Target, an HTH cro/C1-type domain-containing protein from Clostridia (possibly one domain of a longer chain): MKNRIAEYRKKAGMSQDQLSKKIGISRPYLSDIERGIKIPGAIIVKKICNILKTNFEALFFTEDVHYSEHILLKTAGRER

Binder, the starting nanobody: QVQLQESGGGLVQAGGSLRLSCAASGRTSSIFVIGWFRQAPGKEREFVAAIFWKAGITNYADSVKGRFTISRDNAKNTVYLQMNSLKPEDTAVYYCAAMDDSTIYGTYDYWGQGTQVTVSS

The predicted pose of the binder on its target:
Amino acid sequence: MKNRIAEYRKKAGMSQDQLSKKIGISRPYLSDIERGIKIPGAIIVKKICNILKTNFEALFFTEDVHYSEHILLKTAGRER
Amino acid sequence: QVQLQESGGGLVQAGGSLRLSCAASGRTSSIFVIGWFRQAPGKEREFVAAIFWKAGITNYADSVKGRFTISRDNAKNTVYLQMNSLKPEDTAVYYCAAMDDSTIYGTYDYWGQGTQVTVSS
């Protein structure tokens, strides 16, 4: 699950250790979430949004900057 | 409690397309995420794609990005996985799964029975 949690964490001047302690999770689990390897549950998402002073859409709505994938996503999204 | 039922699997030639469906029933208002997973013989189950139930935001594994599209029909409580440009390595049993909106960790509480997708060269 791609996300912008690491981006918003760094903007807030926080290490992974600091953020994971504030959430109440392990630093390795936070690292897996930031890398998109693991999906956080709804409770952890709410905590992240509150701590980083942002919202769900800002964290999980990501534009793919890889040109070939970006072209295909534009085509799929336009049918809605 | 949520029940999930997959359909739309089958045999297809490489380069072909299939659309999988995941029909959700029961307490569907408590769903946070619907995800698609797949498991090939002798391999671990892997993440394919997910859609956030209410927000409609989608996310994909790198291996399927640009080829697969996850979508939702709110009127039918159904999630679709459109699979284009299929490859033999996409051969697997595909499962849909639901994560409840009270889940602390990213565990999926409800699982479908699976549908077989076979891609021949």

Residues are numbered sequentially along each chain as shown, so the nanobody numbers may differ from standard antibody schemes. Domains of this helix-turn-helix family typically bind DNA.

The starting nanobody is modelled against a largely greasy surface. On the target, M1 and the loop residues I39, P40 and G41 lie beside helix residues A42 to V45, with F56, E57, F60 and F61 close by. The binder's three variable loops (CDRs) share the work. F32 in CDR1 packs against A42, V45 and F56, while F52, A55 and I57 in CDR2 cover the phenylalanines. In CDR3, T103 and I104 pair backbone to backbone with the G41 to I43 stretch, and Y105 and G106 reach Y29.

Nothing here is measured: structures are computed, and each outcome reflects how a structure prediction model rates the interface. Each candidate is compared with the baseline, the best design so far.

## Trial 1: F32N

Mutation F32N swaps an aromatic CDR1 side chain for a small polar one, and the candidate scores below the baseline. The original F32 packs against the target's A42, V45 and F56. The model gives no reliable placement for N32, so its new contacts can't be read. A likely reason is that asparagine offers little to a hydrophobic pocket. The starting design remains the baseline.

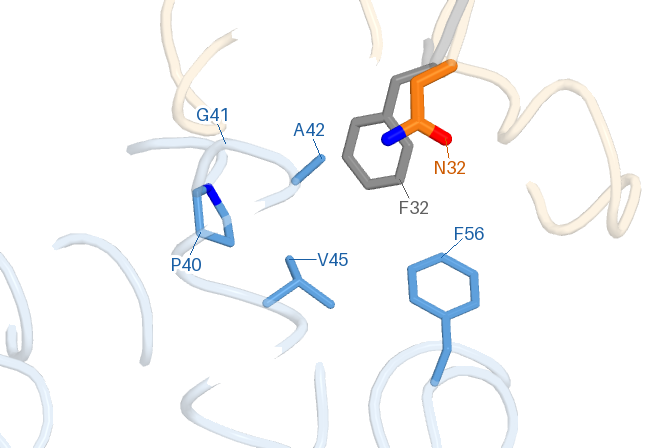
F32N near target residues A42, V45 and F56, with the old side chain in gray, the new one in orange and the target's residues in blue. Here and below, any dashes link polar atoms that lie close in one sampled model; the text counts only contacts that most of the models share.

## Trial 2: A55W

In CDR2, A55W replaces a small side chain with the largest aromatic one. This candidate scores above the baseline and takes its place. A55 touches only the target's F56; W55 packs against F56, E57 and F61 and adds a hydrogen bond to E57. The binder also shifts. F32 gains G41, while F52 loses F60, I57 loses E57, and N59 loses its hydrogen bond to the backbone of K2. The broader aromatic contact, plus the polar link to E57, probably outweighs those losses.

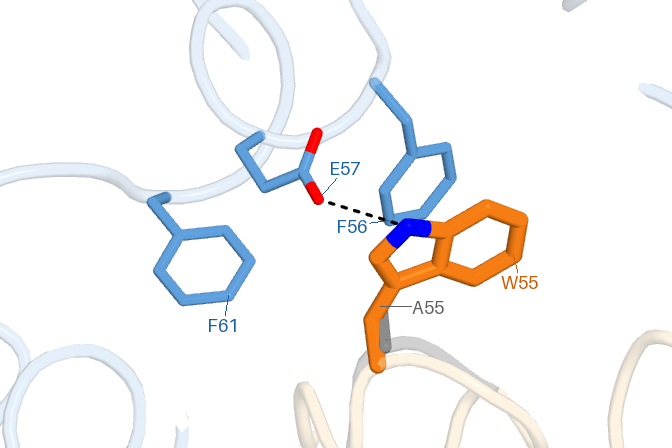
A55W beside target residues F56, E57 and F61.

## Trial 3: W55G

W55G removes the whole side chain at the same CDR2 position, and the result scores below the baseline. Where W55 packs against F56, E57 and F61 and bonds to E57, G55 keeps no lasting contact with the target, and the pose moves. Glycine has no side chain to fill the space, which plausibly accounts for the drop. W55 stays.

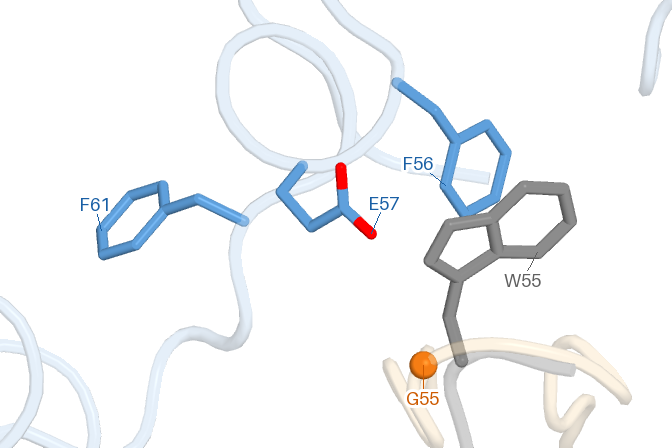
W55G beside target residues F56, E57 and F61.

## Trial 4: W55L

Leucine is greasy too, but W55L also scores below the baseline. The tryptophan's contacts with the target's F56, E57 and F61 are the ones at stake, and the model doesn't place L55 with confidence. One plain difference is that leucine is smaller, not aromatic, and unable to form a side-chain hydrogen bond to E57. The baseline is unchanged.

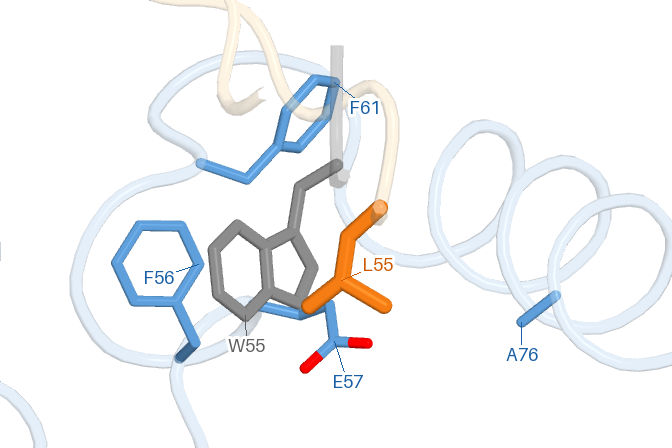
W55L beside target residues F56, E57 and F61.

## Trial 5: W55V and I57M

Two CDR2 mutations, W55V and I57M, arrive together, and the candidate scores below the baseline. V55 holds on to the target's F56 but loses E57 and F61. M57 keeps the same partners as I57: F56, F60 and F61. The pose shifts, and G106 loses its backbone hydrogen bond to Y29. The shrunken contact at 55 is a reasonable suspect, though the pair can't be separated here. Neither mutation is kept.

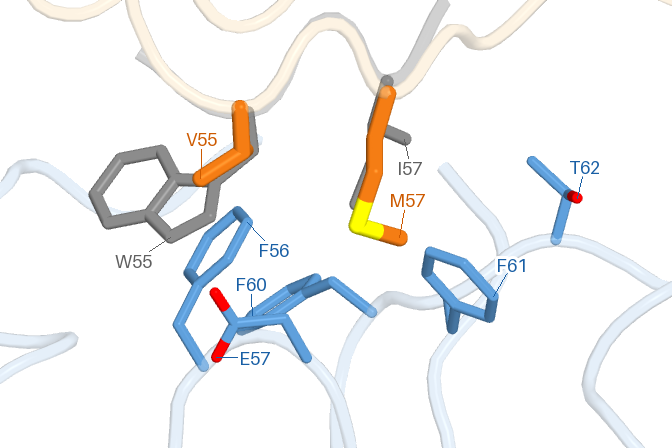
W55V and I57M near target residues F56, E57, F60 and F61.

## Trial 6: G106N

G106 sits in CDR3, where its backbone hydrogen-bonds to the target's Y29. Mutation G106N puts a polar side chain there, and the candidate scores below the baseline. N106 has no dependable modelled position, and the bond to Y29 is no longer seen. Perhaps there is simply little room for a side chain at this spot. Glycine stays in the baseline.

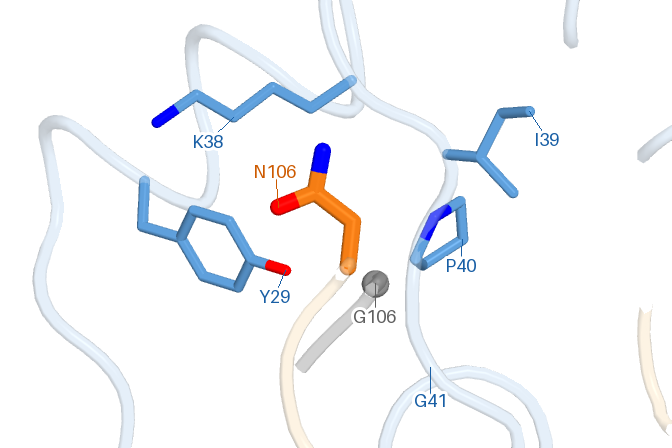
G106N near target residues Y29, I39 and G41.

## Trial 7: T103S

T103S, also in CDR3, scores level with the baseline, which therefore stands. T103 meets the target through backbone hydrogen bonds with A42 and I43, and S103 makes the same ones. Nearby, the backbone bond to Y29 passes from G106 to its neighbor Y105. Since the contacts at 103 come from the backbone, losing one methyl group would be expected to matter little.

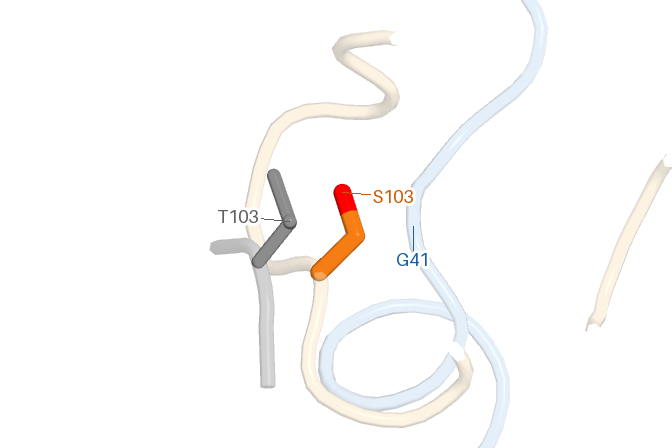
T103S near target residue G41.

## Trial 8: G106W

With G106W, the CDR3 glycine becomes a bulky aromatic, and the candidate scores below the baseline. W106 does find a partner, packing against the target's I39. In exchange, the backbone hydrogen bond to Y29 disappears, the pose shifts, and F32 loses G41. The new greasy contact seems not to repay the disturbance caused by so large a side chain. G106 is retained.

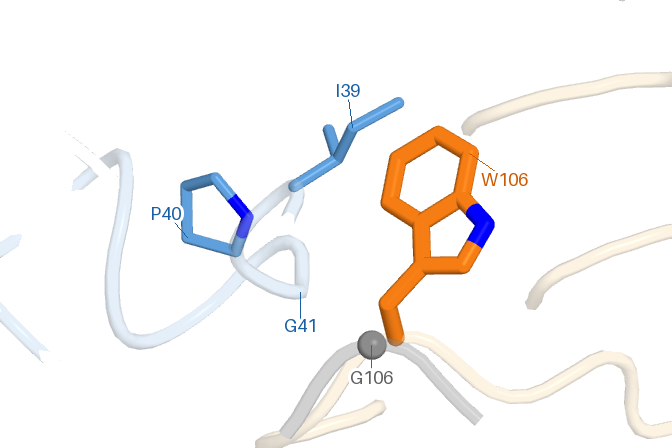
G106W near target residues I39, P40 and G41.

## Trial 9: G106M

G106M tries a long, flexible, hydrophobic side chain at the same place and scores far below the baseline. Again the backbone bond to the target's Y29 is missing, and M106 can't be placed with confidence. As with asparagine and tryptophan, added bulk may be the problem, but the contacts don't show why methionine fares worst of the three. The baseline keeps its glycine.

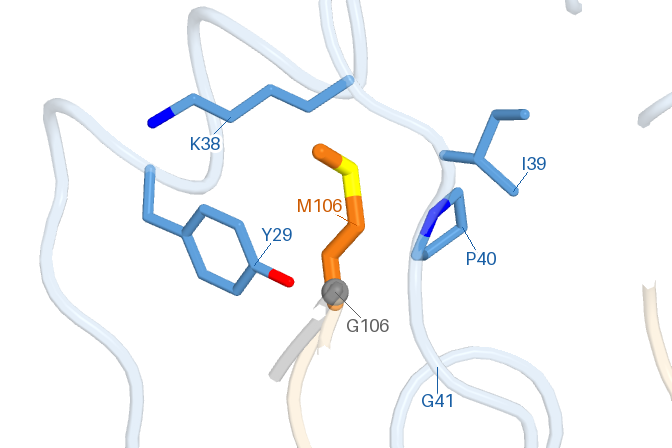
G106M near target residues Y29, I39 and G41.

## Trial 10: F52M

The CDR2 mutation F52M trades an aromatic ring for a flexible chain, and the candidate scores below the baseline. On paper the contacts improve: F52 packs against the target's M1 and F56, while M52 touches both and adds F60. F47, a framework residue, also gains I39. The contact list therefore doesn't explain the drop, though the lost aromatic ring may contribute. F52 remains.

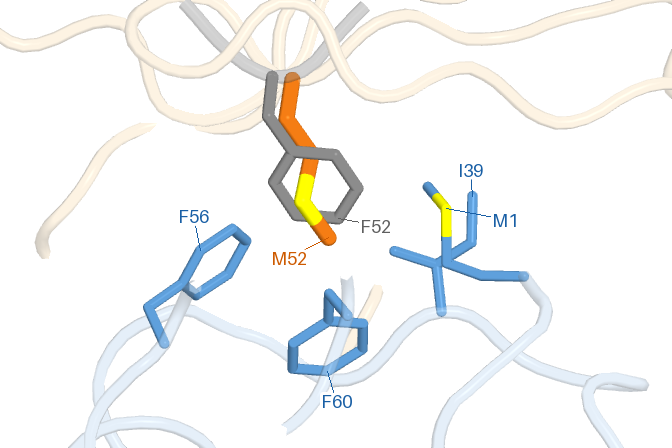
F52M near target residues M1, I39, F56 and F60.

## Trial 11: Y108D

Y108D places a negative charge near the end of CDR3, and this candidate scores far below the baseline. Y108 has only marginal contact with the target's I39, and D108 has no trustworthy placement. A charged group is poorly suited to a greasy neighbor such as I39, but so slight a contact doesn't account for the size of the fall. The tyrosine is kept.

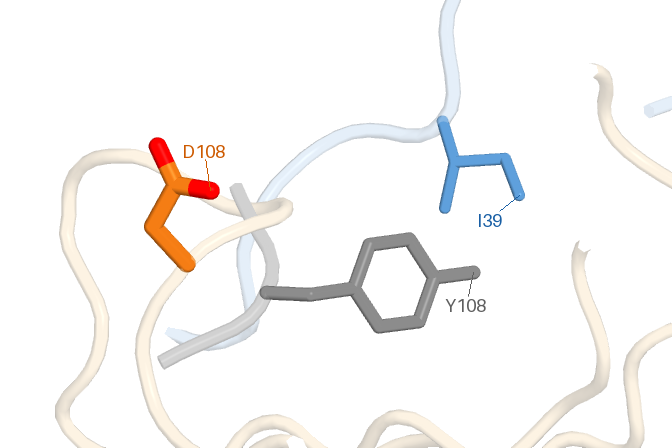
Y108D near target residue I39.

## Trial 12: G56H

G56H, in CDR2, scores about the same as the baseline and isn't carried forward. G56 lies at the fringe of the interface, just grazing the target's Y67; H56 just grazes S68 instead. With so little contact before or after, a flat result is unsurprising.

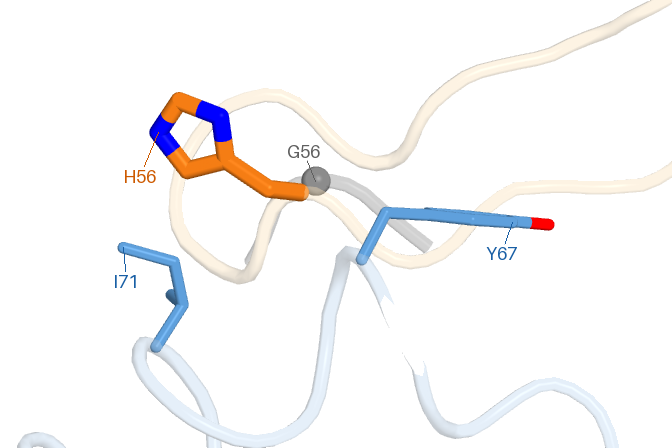
G56H near target residues Y67 and I71.

## Trial 13: F32W

Back in CDR1, F32W exchanges one aromatic for a larger one. The candidate scores above the baseline and replaces it. F32 packs against the target's G41, A42 and V45. W32 keeps all three, adds F56, and makes a side-chain hydrogen bond to the backbone of P40. M99 also picks up I39. Tryptophan's greater size and its polar NH group, which phenylalanine lacks, offer a simple explanation.

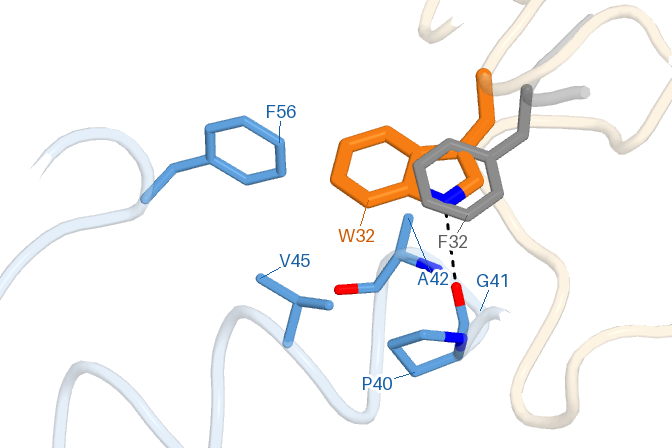
F32W among target residues P40, G41, A42, V45 and F56.

## Trial 14: F52G and N59L

Here two CDR2 mutations, F52G and N59L, are made at once, and the candidate scores far below the baseline. F52 packs against the target's M1, I39 and F56; G52 holds none of them. N59 packs on M1 and hydrogen-bonds to its backbone through the side chain, whereas L59 packs on M1 and I39 without that bond. The pose shifts, and V33 gains I39. Losing an aromatic side chain and a polar contact together may explain the fall, but their shares are unknown. Both original residues stay.

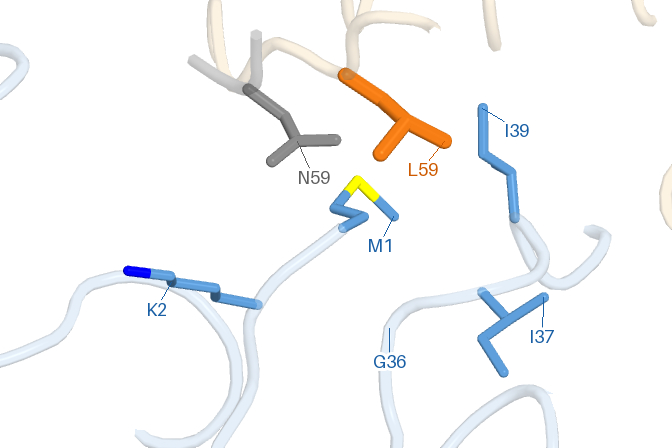
N59L, from the paired candidate, near target residues M1, K2 and I39.

## Trial 15: K54R and I57V

K54R and I57V, both in CDR2, form another pair, and together they score above the baseline and are carried forward. Neither K54 nor R54 has a steady contact with the target, and the positive charge is preserved. I57 packs against F56, F60, F61 and V65; the smaller V57 keeps F61 and gains M1. That is a shorter list of contacts, so the gain isn't explained by them, and neither mutation can claim it alone.

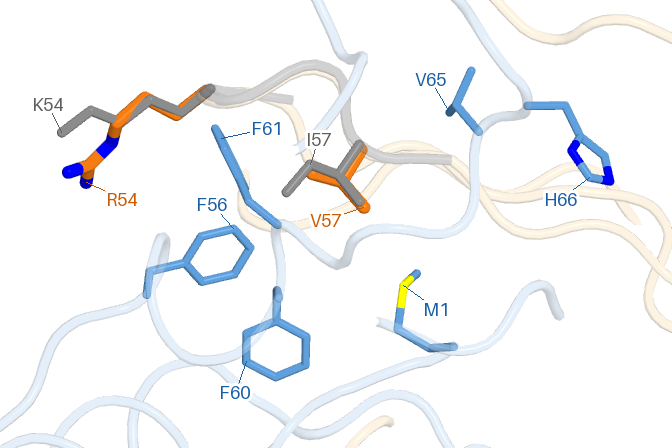
K54R and I57V near target residues M1, F56, F60 and F61.

## Trial 16: W32F

W32F restores the original CDR1 phenylalanine, and the candidate scores far below the baseline. F32 still packs against the target's G41, A42 and V45, but F56 and the hydrogen bond to the backbone of P40 are gone. This mirrors the F32W result, and the same two contacts are the likeliest reason. W32 stays.

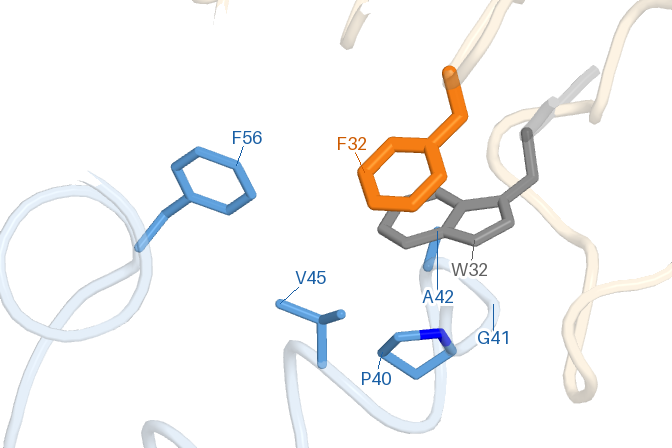
W32F among target residues P40, G41, A42, V45 and F56.

## The best design

The best design carries F32W, K54R, A55W and I57V, and scores far above the starting nanobody. Its modelled interface is held with moderate confidence, and whether it binds in reality is unknown.

Final binder: QVQLQESGGGLVQAGGSLRLSCAASGRTSSIWVIGWFRQAPGKEREFVAAIFWRWGVTNYADSVKGRFTISRDNAKNTVYLQMNSLKPEDTAVYYCAAMDDSTIYGTYDYWGQGTQVTVSS

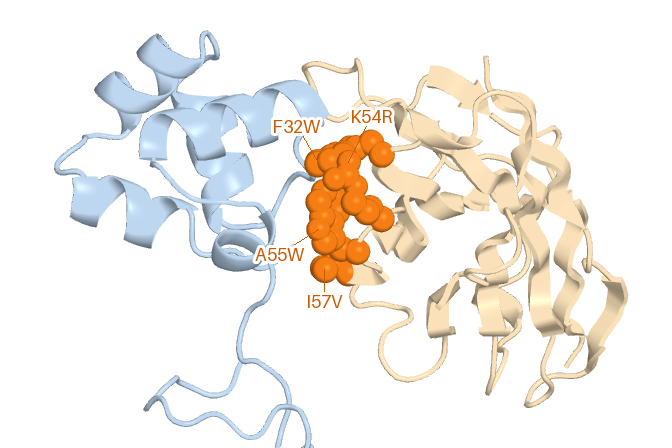
The whole final complex, with the target in pale blue, the binder in pale orange, and the side chains that differ from the start as orange spheres.

## What this target wants from a binder

The predictions favor large aromatic side chains over the greasy surface, especially ones that can also make a hydrogen bond. Position 32 is best as tryptophan, reaching F56 and the backbone of P40; phenylalanine is weaker there, and asparagine also does poorly against phenylalanine. Position 55 likewise favors tryptophan, which covers F56 and F61 and bonds to E57. Alanine, glycine and leucine all rank lower, as does valine, though valine was tried only alongside I57M.

Position 52 favors phenylalanine over methionine, and glycine appears only in a poor pair. N59 looks worth keeping for its hydrogen bond to the backbone of M1, but it too was tested only in that pair. Valine at 57 and arginine at 54 suit the design together, with their separate effects unresolved.

In CDR3, position 106 should stay glycine: asparagine, tryptophan and methionine all lower the score. Avoid aspartate at 108. Serine at 103 and histidine at 56 are tolerated without benefit. F47, M99, I104 and Y105 also touch the target, at I39, I43, I44 and Y29, but no mutation tests them, so their importance remains an inference from the model.